# Editing a minibinder against an Agaricineae hydrophobin

The starting design is an 86-residue minibinder that lays its second strand alongside a strand of its target, a hydrophobin from Agaricineae. A structure prediction model supplies every structure and outcome here; none is measured.

Target sequence: MAPMKILSSLSLFLIAAQAATIRFYPFVGCSGTAVQCGNINAGVCCSASNVYASAKLLDTFDCTFDAWASLGCTGFKQGGALVGVLISGKYFTINHDNDRRDISTHDEECVKPDSIVYTNIDGDEVVVPIPEGQQALYEAAVLEGDLSNLGIQNV

Starting binder: MKIKKLGVTLHIKDKKTGDLIIIFATNIKPKREGDRLLVEFELDIEGKLYSANAYIDANREGNHSVDLPDIDDYIIRAEIFLEYEN

Predicted structure:
């Protein structure tokens, strides 16, 4: 008796919940070059290594989105007593009972940005993975808004 | 009373894309009008600059959440933080 490959039964909604992307931009308007956590799960903290000025959650499915001026989605959320900067963020789905339960039980609930995004000279958005061990180099280039140190020509 | 800190954080939903955006306002200018504080500010949403304002309770420090009128296809909630000097 061969077990059925139940692609239909269990492929259900990992796709939707796991597709969201959090971006941090060095400038105030969510434009230009950014770092991002791609395909991040709800309740998992995207934690950068530097200070950013704006954030965007893409690929949303009726979510809430929060950001913090501290590492690891800790301390005061943006808009509280702190200055207008952000370092980390996470999202929850509207029906997020499970999301909230998992926050306190996992050290791995924080991930670093895994890629950068820029607009090339043709006006197209390009995503570039951050190589292992090069987080600081890539974040610094994004913060300058000039990716030439990475061999990239951006607008 | 002299204002020690006044900050405006904007939580924006883009109706066209469904994206959620968090930005900070600039050029924040308070004007006291009795028991209310008129807070004027500017915001840059993806390269476009807008002007907006909100009234908050001038007598309560801390965070004030205010729904702004929609701007273009953006739904906007302002989180305004007020702290006075002692």
């Amino acid at each position: 008796m061969a077990p059925m490959k139940i692609l239909s039964s269990l492929s259900l909604f990992l796709i939707a919940a796991q597709a969201a992307t959090i971006r941090f931009y060095p400038f105030v308007g969510c434009s230009g070059t950014a770092v991002q956590c791609g395909n991040i799960n709800a309740g998992v903290c995207c934690s950068a290594s530097n200070v950013y000025a704006s954030a965007k959650l893409l690929d949303t499915f009726d979510c809430t989105f929060d950001a913090w001026a501290s590492l690891g989605c800790t301390g005061f959320k943006q808009g509280g007593a702190l200055v207008g900067v952000l370092i980390s963020g996470k999202y929850f789905t509207i029906n997020h009972d499970n999301d909230r339960r998992d926050i306190s039980t996992h050290d791995e609930e924080c991930v670093k940005p895994d890629s950068i995004v820029y607009t090339n000279i043709d006006g197209d958005e390009v995503v570039v993975p951050i190589p292992e061990g090069q987080q600081a180099l890539y974040e610094a280039a994004v913060l300058e808004g000039d990716l030439s140190n990475l061999g990239i020509q951006n607008v | 009373m002299k204002i020690k800190k006044l900050g405006v954080t904007l939580h924006i939903k883009d109706k066209k894309t469904g994206d959620l955006i968090i930005i900070f306002a600039t050029n924040i200018k308070p004007k006291r009008e009795g028991d209310r504080l008129l807070v004027e500010f500017e915001l840059d949403i993806e390269g476009k600059l807008y002007s907006a304002n909100a009234y908050i309770d001038a007598n309560r420090e801390g965070n004030h959440s205010v729904d702004l009128p929609d701007i273009d296809d953006y739904i906007i909630r302002a989180e305004i933080f007020l702290e006075y000097e002692n």

The binder's Leu20 and Ile22 form backbone hydrogen bonds with the target's Leu57 and Ala55. Their side chains lie on one face of the strand with Phe24, while Asp19, Ile21 and Ile23 point the other way. Nearby, binder Glu46 forms a salt bridge with target Lys56, and binder Thr9 and Phe81 meet the target loop spanning Gln78 to Ala81.

Each step edits the binder's running best and is compared with it.

## Step 1: F24H

F24H is predicted to be damaging. The binder's Phe24 covers target Ala53, Gln78, Gly84, Val85 and Leu86. Histidine hydrogen-bonds to the backbone of Gly84 and Val85 but rests only against Gly84. The new polar bonds apparently cannot replace the broad nonpolar coverage.

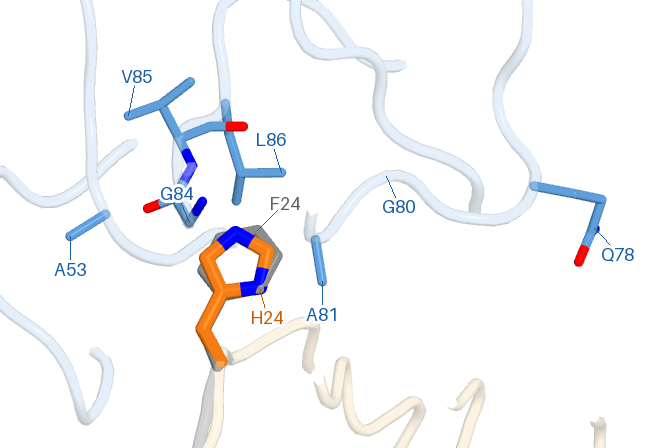
F24H near target Ala53, Gln78 and Gly84 to Leu86, with the old side chain gray, the new one orange and target residues blue. Throughout, dashed lines are the polar contacts of just the one model drawn; the description keeps to bonds found in a majority of the models.

## Step 2: D19R and E46W

This pair comes out far behind in the prediction. Binder Asp19 lies against target Lys56 and Leu58, and Glu46 pairs with that same lysine. The variant cannot be placed reliably, so its contacts are unknown. Removing both acids and adding arginine near a positive charge is a plausible cause, though neither edit is isolated.

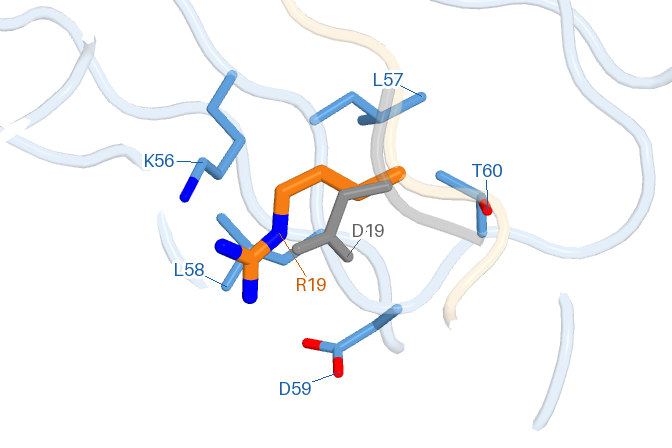
D19R beside target Lys56 to Thr60, with the variant laid onto the earlier design's pose.

## Step 3: S65E

S65E is predicted to be advantageous and joins the running best. Neither serine nor glutamate keeps a consistent contact with the target from this position on the binder's sixth strand. Elsewhere, binder Phe24 reaches target Val83, and binder Asn63 hydrogen-bonds to the target's Gly79 backbone. Any effect seems indirect, and the contacts leave its cause unclear.

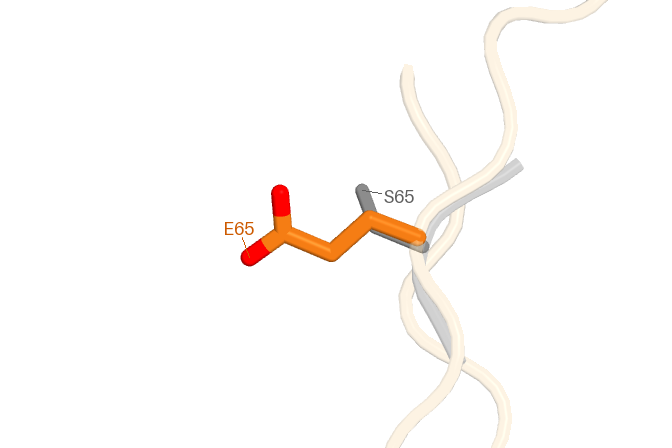
S65E, with no target residue close enough to draw.

## Step 4: K5W and V8W

The two tryptophans come out behind in the prediction. On the binder's first strand, Lys5 gives up a hydrogen bond to the target's Ala81 backbone, and Trp5 leans on target Leu82 instead. Val8 grazes target Val83, whereas Trp8 grazes Ala81. The contacts gained in step 3 also disappear, so the bulky rings may unsettle the fit against this loop.

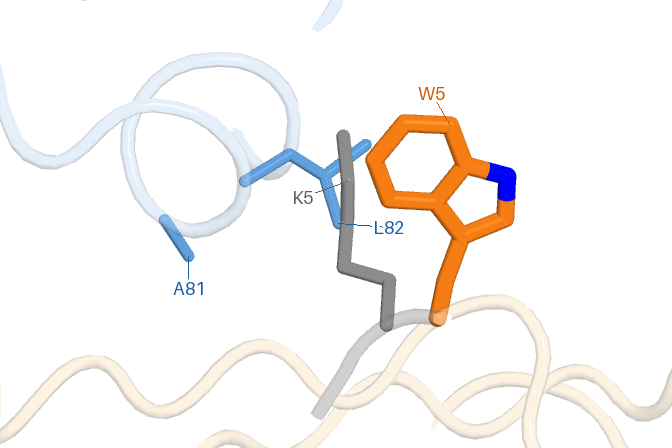
K5W beside target Ala81 and Leu82.

## Step 5: F24L and F81D

Together these edits are predicted to be severely damaging. Binder Leu24 keeps target Ala53 and Gly84 but loses Gln78, Val83 and Leu86. On the seventh strand, Phe81 lies over target Gly80 and Ala81, while Asp81 puts a charge against Ala81 and Leu82. Both edits remove a ring from a largely nonpolar surface, and either could contribute.

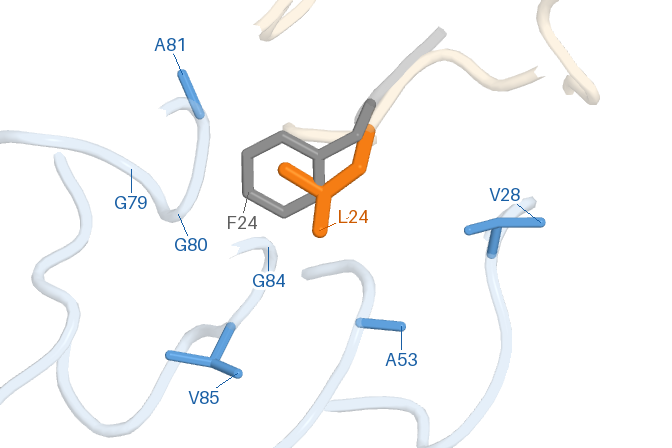
F24L near target Ala53, Gly84 and Val85.

## Step 6: V8I and N63L

The prediction is essentially unchanged by V8I and N63L. Binder Ile8 loses valine's faint contact with target Val83. Leu63, whose side chain cannot hydrogen-bond, only brushes target Gly79. Neither original contact appears essential.

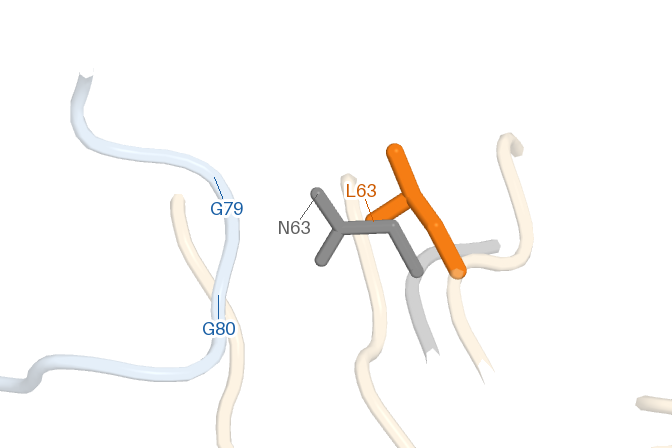
N63L beside target Gly79 and Gly80.

## Step 7: I23L

I23L is predicted to be tolerated. The binder's Ile23 rests on target Gly29, while leucine skims Gly29 and Ser54. This position seems to accept a looser fit from a similarly sized hydrophobe. With no gain, isoleucine stays.

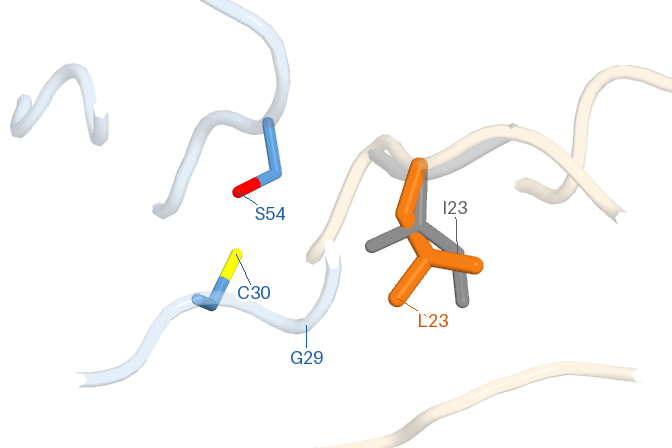
I23L near target Gly29, Cys30 and Ser54.

## Step 8: L20E

L20E falls far behind in the prediction. Binder Leu20 sits among target Leu57, Cys63, Thr64 and Phe65. Glutamate preserves the backbone pairing with Leu57 and adds a hydrogen bond to the Phe65 backbone, but loses the packing against Leu57 and Cys63. A carboxylate is costly to strip of water, which probably makes it a poor match for this greasy site.

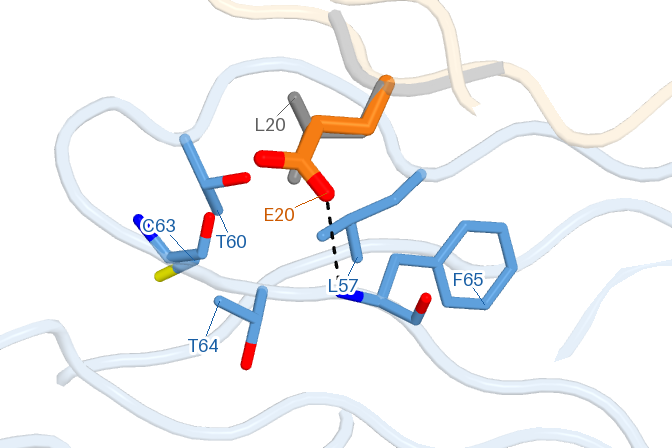
L20E among target Leu57, Cys63, Thr64 and Phe65.

## Step 9: T9A

The predicted effect of T9A is neutral, and the edit is not kept. Threonine on the binder's first strand touches target Gln78 and Gly79, while the shorter alanine reaches only Gly79. The extra reach appears to contribute little.

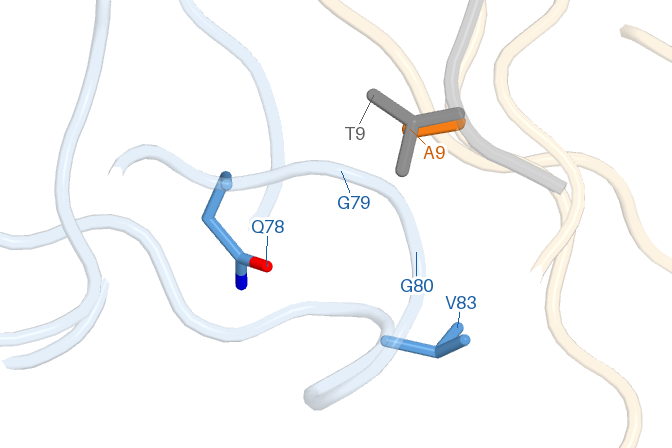
T9A beside target Gln78 to Gly80 and Val83.

## Step 10: F24I

F24I alone is predicted to be severely damaging. Of the target residues under the binder's phenylalanine (Ala53, Gln78, Val83, Gly84 and Leu86), isoleucine retains only Gly84. Hydrophobicity by itself seems insufficient, since a short, branched side chain cannot span what a flat ring does.

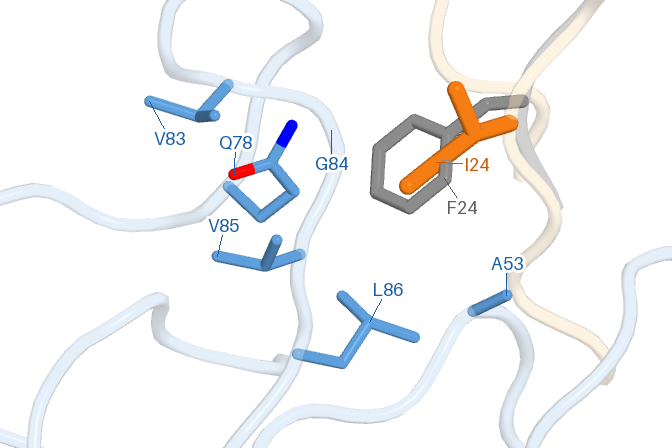
F24I near target Ala53, Gln78 and Val83 to Leu86.

## Step 11: K5A and F24I

Paired with K5A, F24I again comes out far behind in the prediction. Binder Ala5 loses lysine's hydrogen bond to target Ala81, and Ile24 reaches only target Gly84 and Val85. F24I causes a large drop on its own, so this says little about position 5.

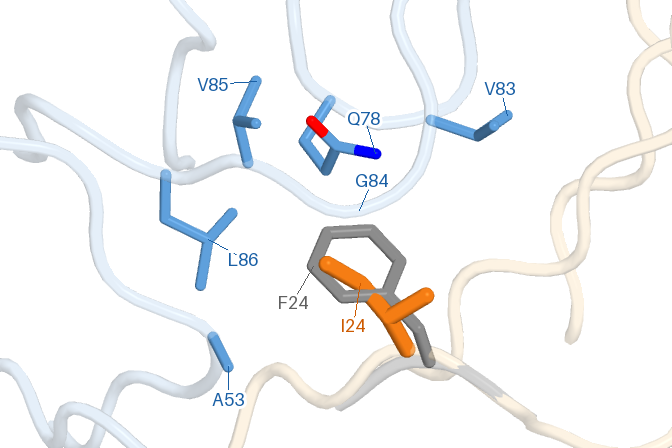
F24I in the double variant, near target Ala53, Gln78 and Val83 to Leu86.

## Step 12: I22S and F24Y

The prediction puts I22S with F24Y far behind. Binder Ile22 normally nestles against target Phe65, Asp66 and Ala67, but this variant has no dependable placement from which to read new contacts. Serine removes nonpolar bulk from the middle of the strand, and tyrosine adds a hydroxyl that may not fit. Their effects cannot be separated.

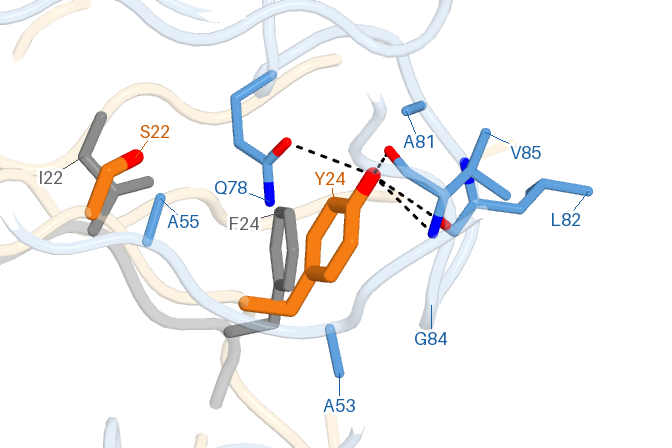
F24Y and I22S, with target residues including Ala53, Ala55, Gln78, Gly84 and Val85.

## Step 13: N63L and F81T

These edits are predicted to be tolerated, though neither is carried forward. Binder Leu63 trades the hydrogen bond to target Gly79 for contact with Gln78, and Thr81 moves from target Gly80 and Ala81 to Leu82. Binder Phe24 picks up Gly80 and Ala81, perhaps compensating. The ring at position 81 therefore looks dispensable, at least in this pairing.

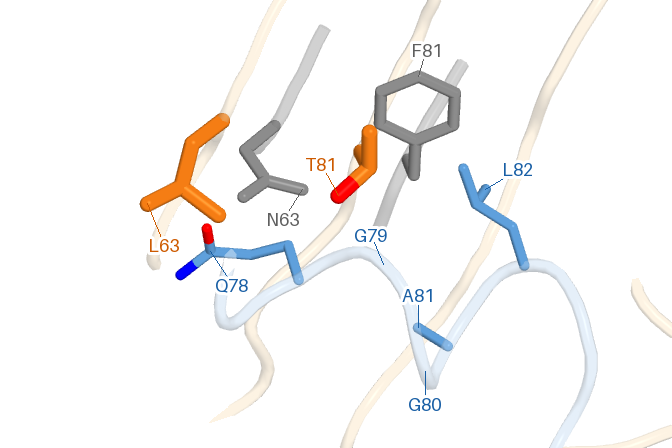
F81T and N63L along target Gln78 to Leu82.

## Step 14: E46K

E46K is predicted to be highly damaging. This binder loop residue keeps its backbone hydrogen bond with target Gly29, but the salt bridge to target Lys56 gives way to two positive charges close together. Swapping attraction for repulsion is the likely cause, which also fits step 2.

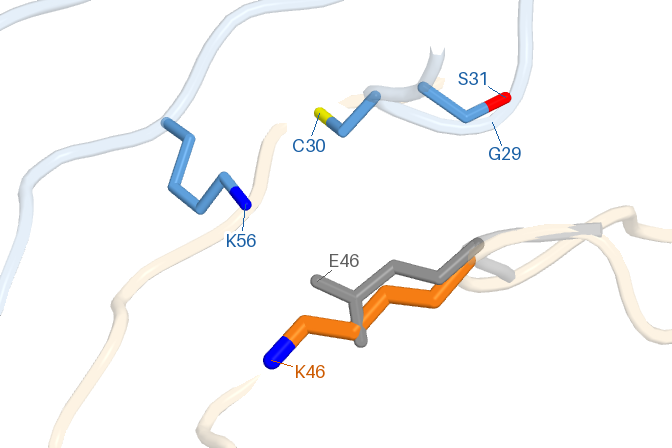
E46K near target Gly29, Cys30, Ser31 and Lys56.

## Step 15: K5D and I21M

K5D with I21M comes out ahead in the prediction and becomes the running best, retaining S65E. Binder Asp5 loses the hydrogen bond to target Ala81 and makes only glancing contact there. Met21 keeps isoleucine's contact with target Lys56 and extends to Cys30, which binder Ile23 now touches too. The longer, flexible methionine may fill this space better, but neither edit is tested alone.

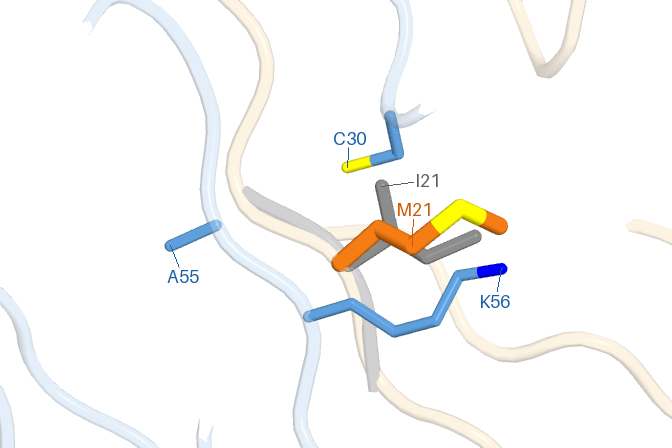
I21M near target Cys30, Ala55 and Lys56.

## Step 16: L20M and F81Y

L20M and F81Y leave the prediction about level and are not adopted. Binder Met20 keeps the backbone pairing and the packing with target Leu57, Cys63 and Phe65, losing Thr64. Tyr81 retains target Gly80 but not Ala81. Salt bridges also appear from binder Lys13 to target Asp62 and binder Asp19 to target Lys56. Unlike glutamate, methionine keeps position 20 nonpolar, which may be why it is accepted.

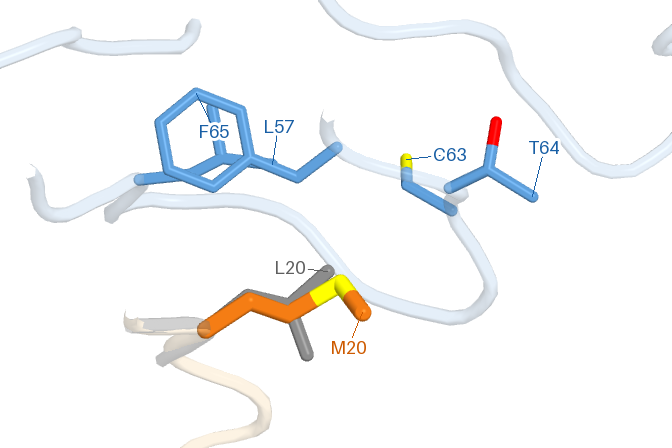
L20M among target Leu57, Cys63, Thr64 and Phe65.

## The overall best design

The best design comes from step 15 and carries K5D, I21M and S65E. It comes out ahead of the start in the prediction, and its interface is modelled with confidence.

Final binder: MKIKDLGVTLHIKDKKTGDLMIIFATNIKPKREGDRLLVEFELDIEGKLYSANAYIDANREGNHEVDLPDIDDYIIRAEIFLEYEN

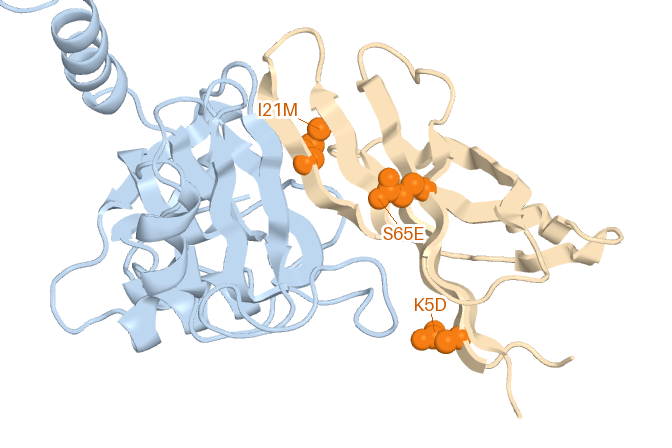
The final complex, with the target pale blue, the binder pale orange and side chains that differ from the start as orange spheres.

## What this target wants from a binder

The predictions favor a binder strand paired with the target's Ala55 and Leu57 backbone, presenting nonpolar side chains at positions 20, 22 and 24. Position 20 suits leucine, or apparently methionine, against target Leu57, Cys63 and Phe65. Position 24 favors phenylalanine, whose ring spans target Ala53, Gln78 and Val83 to Leu86. Isoleucine is the safer choice at 22, although its only replacement comes in a double edit.

On the strand's other face, the predictions favor Glu46 opposite target Lys56. Met21 reaching target Cys30 is favored together with Asp5, and Glu65 helps without an evident contact. Binder positions 9, 23, 63 and 81 appear more forgiving.

The predictions argue against glutamate at 20, histidine or smaller aliphatic residues at 24, a positive charge at 46, and paired tryptophans at 5 and 8. At positions 20 and 24, added hydrogen bonds do not make up for lost nonpolar packing in these models.